Student: The target is a bacterial glycine cleavage system H protein: MAEIYFTKEHEWVRLQDGVGVVGISEHAAQELGDVTFVELPKIGVKVGQFDLLGSIESVKAASDIFAPVSGTVVKVNGELEGAPELVNESPWDRGWMAWLELDDATELEKLMTEEQYACYLKSL

The starting design is a 66-residue minibinder: SIYEEMVRELFGEEGVEMYRTFVDALMRFGYRLSPEEFYRLFMKFMRRRMRRAWERSPLFRRLFLR

Where do they meet?

Tutor: The site is rich in acidic residues, including D34, E57, D64 and E85, with nonpolar surface at F37, V59 and P84. The binder's helix 2 lies against target D34, T36 and F37 and the stretch from G82 to N88. Its helix 3 meets target F37 and the region from L52 to D64. The structures and binding effects here, however plausible, are computed rather than measured.

Student: The first step is F45M, in helix 3. What does the phenylalanine touch?

Tutor: It rests on target F37 and E57. Predicted affinity increases with the swap, so this becomes the template, the best design so far and the basis for the next step. Methionine touches the same residues, and its flexibility may allow a better fit.

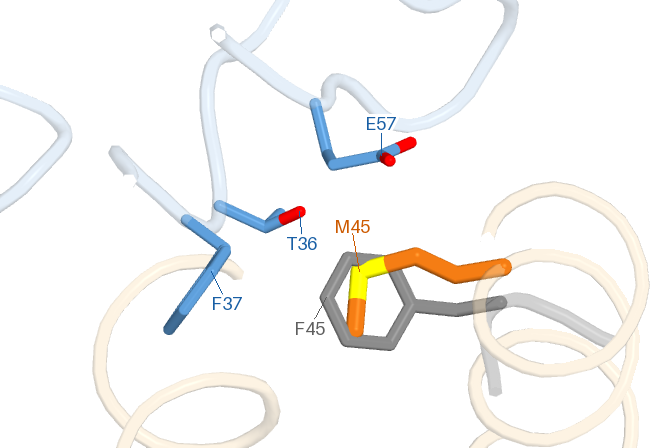
F45M near target T36, F37 and E57, with the old side chain gray, the new one orange and target residues blue. Throughout, dashed lines are the polar contacts of just the one model drawn; the text counts only contacts that most of the models share.

Student: What about T21M, in helix 2, where threonine lies against target G82 and P84?

Tutor: Predicted affinity is essentially unchanged, and the template keeps T21. Methionine meets target E81 instead, perhaps trading one modest contact for another.

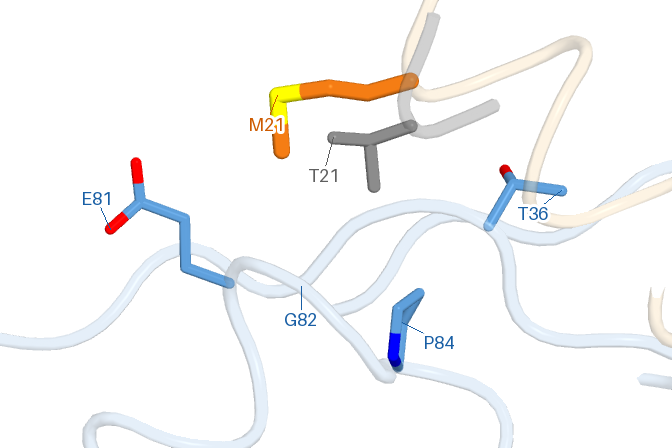
T21M with target E81, G82 and P84.

Student: In helix 3, R56 leans on target L52 and forms a salt bridge with D64. What does R56Y do?

Tutor: It sharply decreases predicted affinity, and the binder has no reliable placement. Losing the positive charge beside that aspartate is a plausible cause.

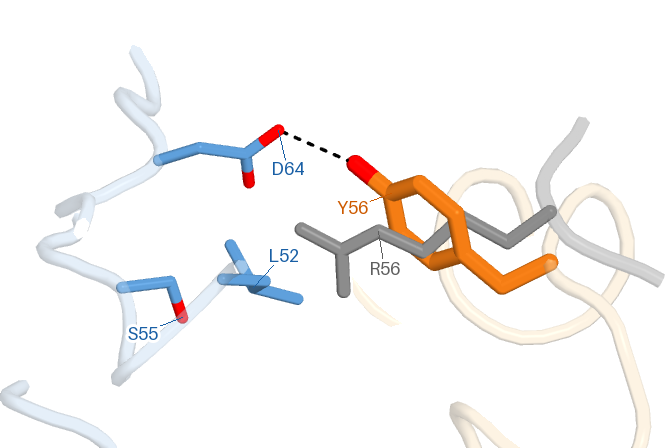
R56Y with target L52, S55 and D64.

Student: F29, in helix 2, contacts target D34, E85 and N88. How does F29E fare?

Tutor: Predicted affinity decreases greatly, with no dependable bound arrangement. The swap puts a negative charge near two target carboxylates, which probably repel it.

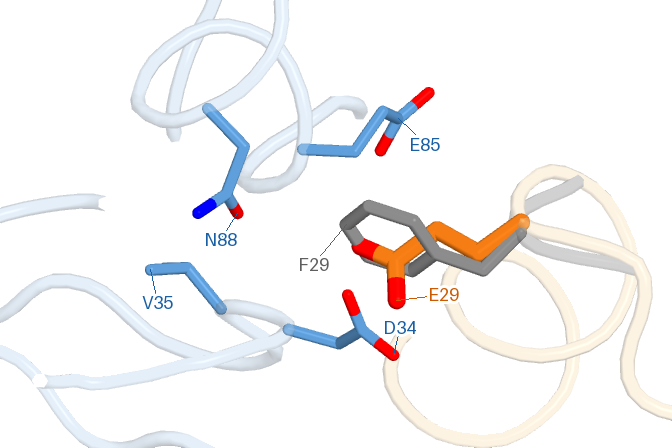
F29E laid onto the earlier design's pose, with target D34, E85 and N88.

Student: And R56H, replacing the arginine at target L52 and D64?

Tutor: Predicted affinity decreases, though less than with tyrosine. Histidine hydrogen-bonds to D64 but gives up L52. Being shorter and mostly neutral, it likely makes up for only part of the salt bridge.

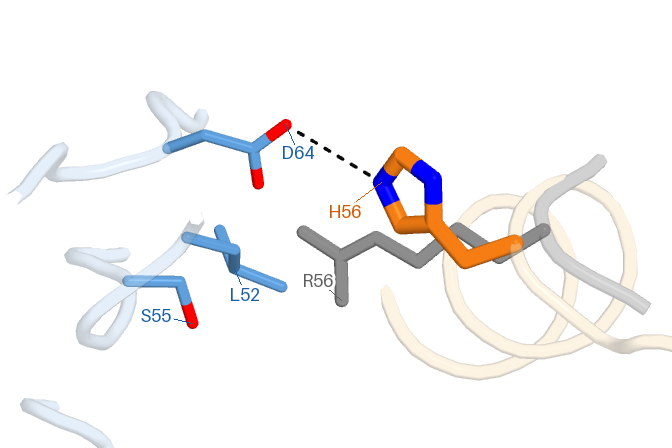
R56H with target L52, S55 and D64.

Student: One helical turn away, R52 touches target A62 and also forms a salt bridge with D64. What happens with R52K?

Tutor: There is a large decrease in predicted affinity, and the binder's position becomes uncertain. Lysine keeps the charge, so arginine's reach or its flat, hydrogen-bonding guanidinium group may be what matters.

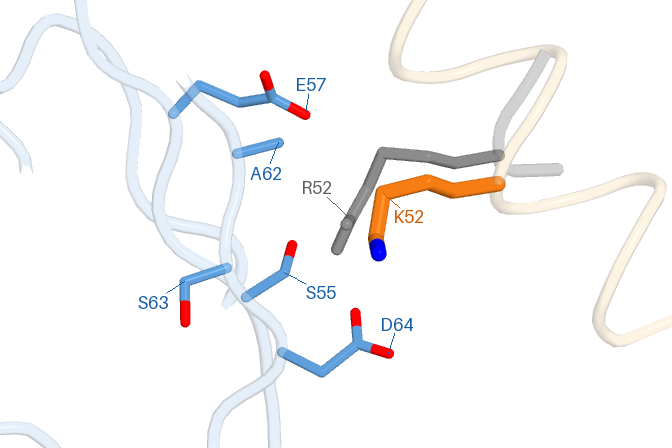
R52K with target A62, S63 and D64.

Student: R48, also in helix 3, forms a salt bridge with target E57, hydrogen-bonds to the backbone of S58 and A61, and rests against A61 and A62. What of R48Y?

Tutor: Predicted affinity decreases steeply, and no trustworthy pose emerges. Tyrosine presumably cannot pair with the acid and engage the backbone as arginine does.

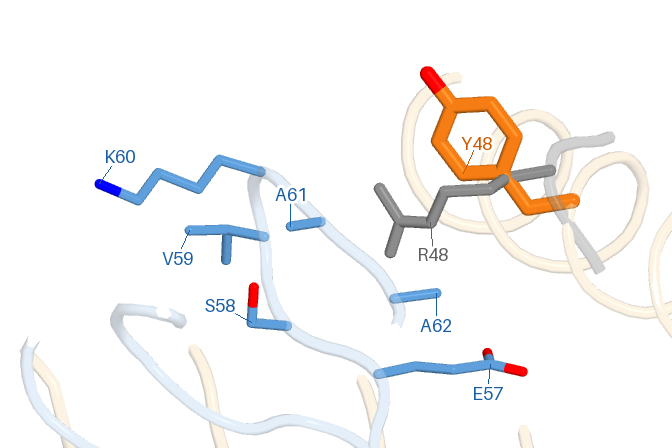
R48Y with target E57, S58, A61 and A62.

Student: The next step is F29R, replacing the ring beside target D34, E85 and N88.

Tutor: Predicted affinity increases, and R29 joins M45 in the template. Arginine still lies against E85 and N88, and forms salt bridges with target D34 and E89. Together with the glutamate result, this suggests that the patch rewards positive charge.

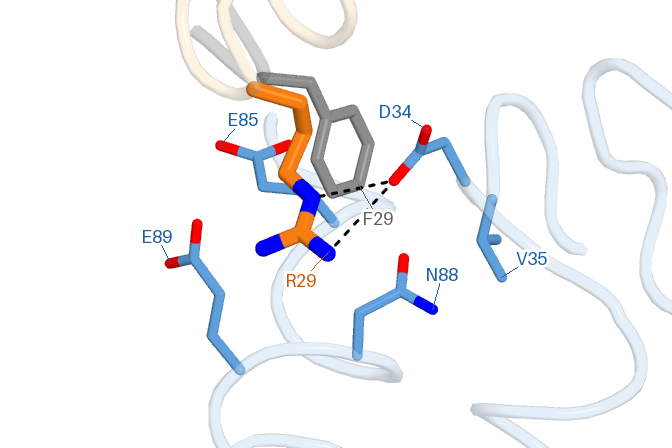
F29R with target D34, E85, N88 and E89.

Student: Its neighbor R28 hydrogen-bonds to the target's G82 backbone and lies along E85, making a salt bridge. What follows from R28G?

Tutor: A large decrease in predicted affinity, leaving the binder without a convincing placement. Glycine has no side chain to make those contacts, and it may also loosen helix 2.

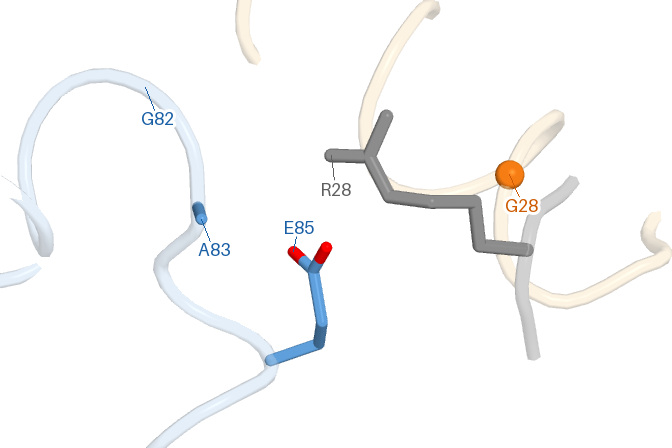
R28G with target G82, A83 and E85.

Student: How about R56F, at the arginine that meets target L52 and D64?

Tutor: Predicted affinity decreases markedly. Phenylalanine only grazes D64, and can offer it neither charge nor a conventional hydrogen bond. Binder T21 and R28 also lose their packing against target P84 and E85, so the effect may spread across the interface.

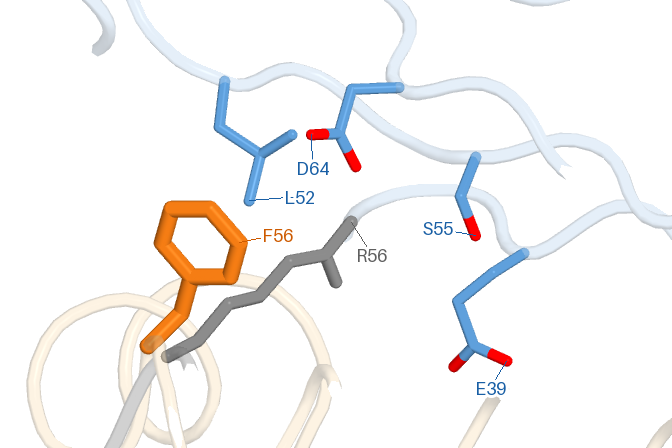
R56F with target E39, L52 and D64.

Student: And if R56V replaces that same arginine?

Tutor: Again predicted affinity decreases greatly. Valine makes no lasting contact with the target, and binder M45 loses target F37. A short nonpolar side chain seems unable to span the gap or pair with D64.

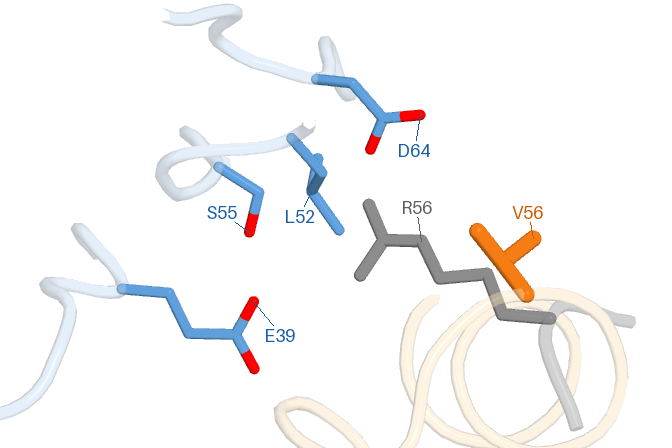
R56V with target E39, L52 and D64.

Student: R49, in helix 3, lies against target F37 and E57. What does R49V give?

Tutor: A steep decrease in predicted affinity. Valine still touches both residues, so the local contacts don't explain it. Elsewhere, binder R56 gains a salt bridge with target E39, while binder T21 and R28 lose packing against target P84 and E85. Removing a positive charge near an acidic surface may contribute.

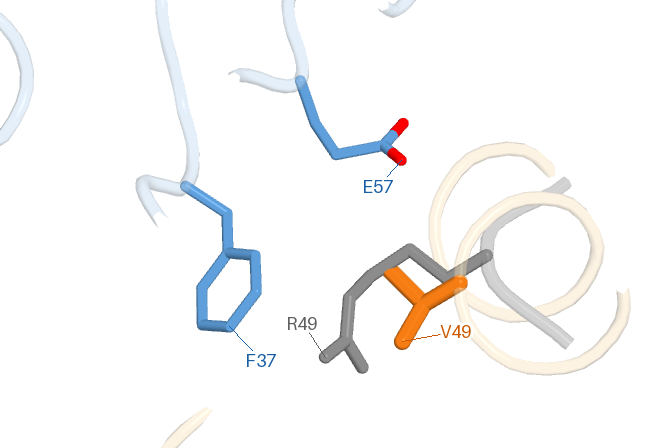
R49V with target F37 and E57.

Student: What about R52Q, where arginine meets target A62 and D64?

Tutor: Predicted affinity decreases sharply, and the bound arrangement is unresolved. Glutamine can donate hydrogen bonds, but probably lacks the reach and charge to stand in for arginine.

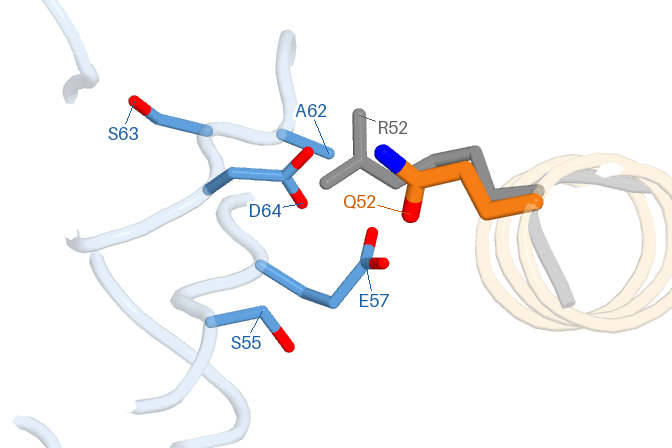
R52Q with target A62, S63 and D64.

Student: A25, in helix 2, touches target P84. How does A25T turn out?

Tutor: This swap increases predicted affinity and enters the template. Threonine contacts target E85 as well as P84, although binder T21 loses its own contact with P84. The slightly larger side chain may fill the space better.

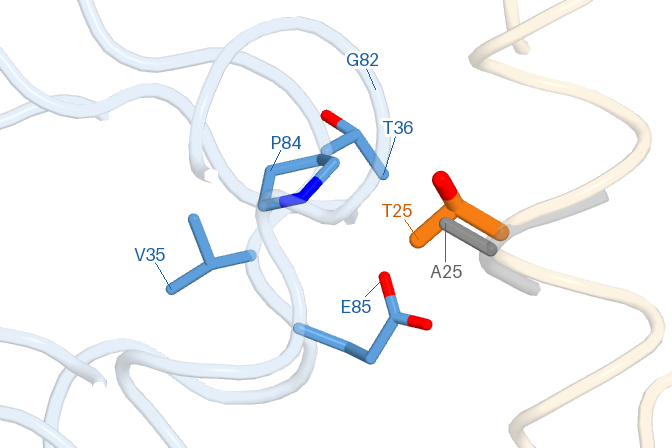
A25T with target G82, P84 and E85.

Student: Next door, L26 sits against target T36 and V59. What happens with L26P?

Tutor: Predicted affinity decreases greatly, and the binder cannot be placed with any certainty. Leucine's nonpolar packing is probably lost, and proline, lacking a backbone amide hydrogen, may distort the helix too.

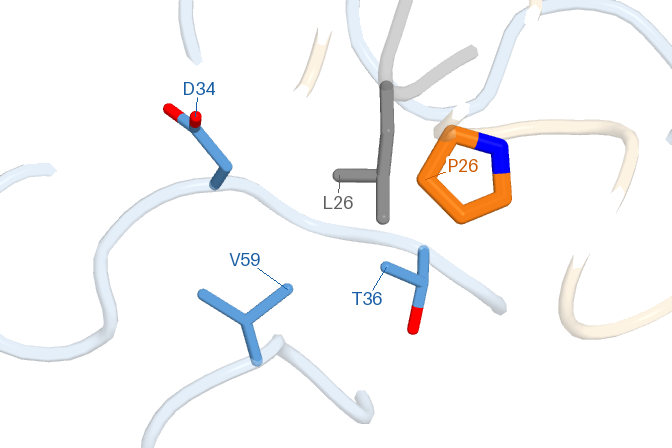
L26P with target D34, T36 and V59.

Student: And R48G, at the arginine that engages target E57, S58, A61 and A62?

Tutor: The decrease in predicted affinity is large. Glycine keeps no consistent hold on the target. As with tyrosine, the likely cost is the salt bridge together with the backbone hydrogen bonds.

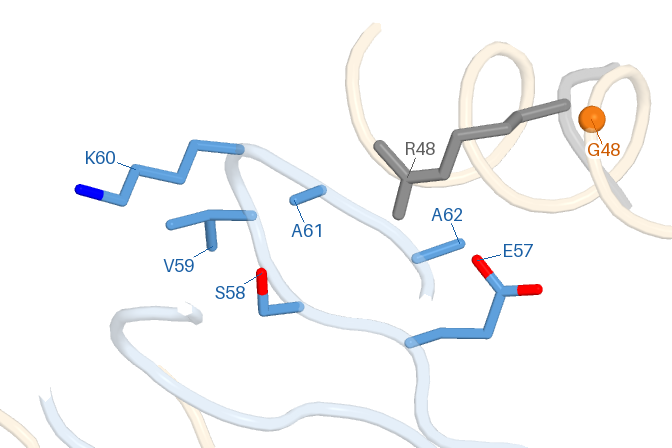
R48G with target E57, S58, A61 and A62.

Student: What does R28L do, given that arginine's bonds to target G82 and E85?

Tutor: It decreases predicted affinity steeply. Leucine merely brushes E85, though binder R29 gains packing against target D34 and N88. Leucine suits helices well, so the missing polar contacts are the likelier explanation for both swaps at position 28.

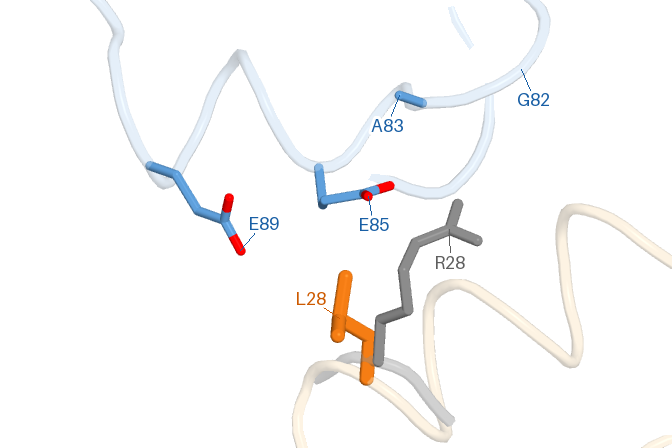
R28L with target G82, E85 and E89.

Student: How about L26E, replacing the leucine against target T36 and V59?

Tutor: Predicted affinity shows a large decrease, with no reliable pose to inspect. Burying a charge against V59, near acidic D34, is probably costly. Glutamate is comfortable in helices, which suggests that leucine's nonpolar character matters in itself.

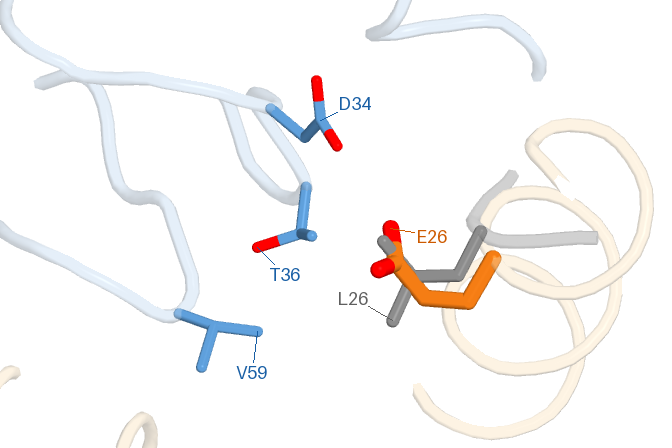
L26E with target D34, T36 and V59.

Student: And R52N, at the arginine touching target A62 and paired with D64?

Tutor: Predicted affinity decreases. Asparagine makes only a glancing contact with A62, and the lost salt bridge likely accounts for the drop. The contacts don't explain why it costs less than lysine or glutamine.

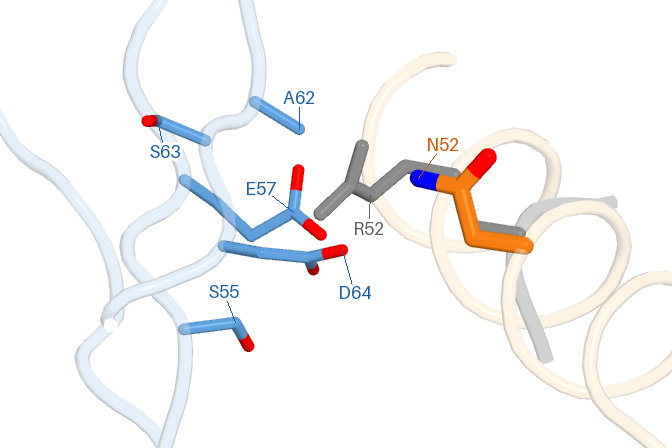
R52N with target A62, S63 and D64.

Student: Which design ranks best overall?

Tutor: The template carrying F45M+F29R+A25T. Its predicted affinity is greatly increased over the start, and its interface is modelled with confidence. Its sequence is: SIYEEMVRELFGEEGVEMYRTFVDTLMRRGYRLSPEEFYRLFMKMMRRRMRRAWERSPLFRRLFLR

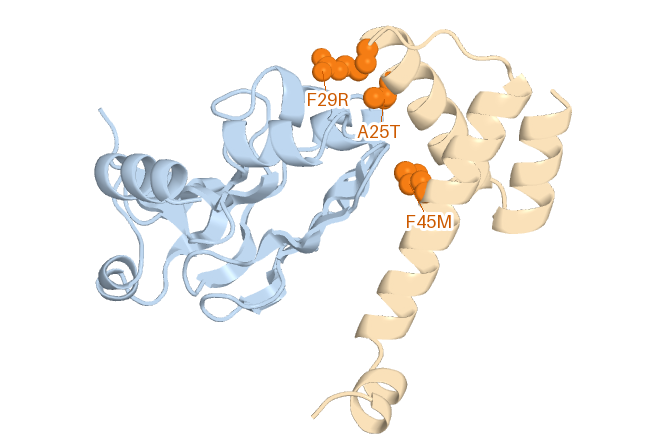
The whole final complex, with the target pale blue, the binder pale orange and side chains that differ from the start as orange spheres.

Student: So what does this target want from a binder?

Tutor: The predictions favor arginines facing its acids: binder R28 at target E85, R29 at D34 and E89, R48 at E57, and R52 and R56 at D64. R28 and R48 also hydrogen-bond to the target's backbone, and R49 is preferred to valine beside target F37 and E57.

Among those charges, they favor uncharged side chains that fit closely: methionine at binder position 45 against target F37, leucine at 26 against T36 and V59, and threonine at 25 against P84 and E85. Binder position 21 accepts threonine or methionine. Binder M18, F22 and Y31 also make contacts, but no swap tests them.

They argue against glutamate at binder positions 26 and 29, proline at 26, and trading the interface arginines for aromatic, aliphatic, small or neutral polar residues. At position 52, even lysine is predicted to be a poor substitute.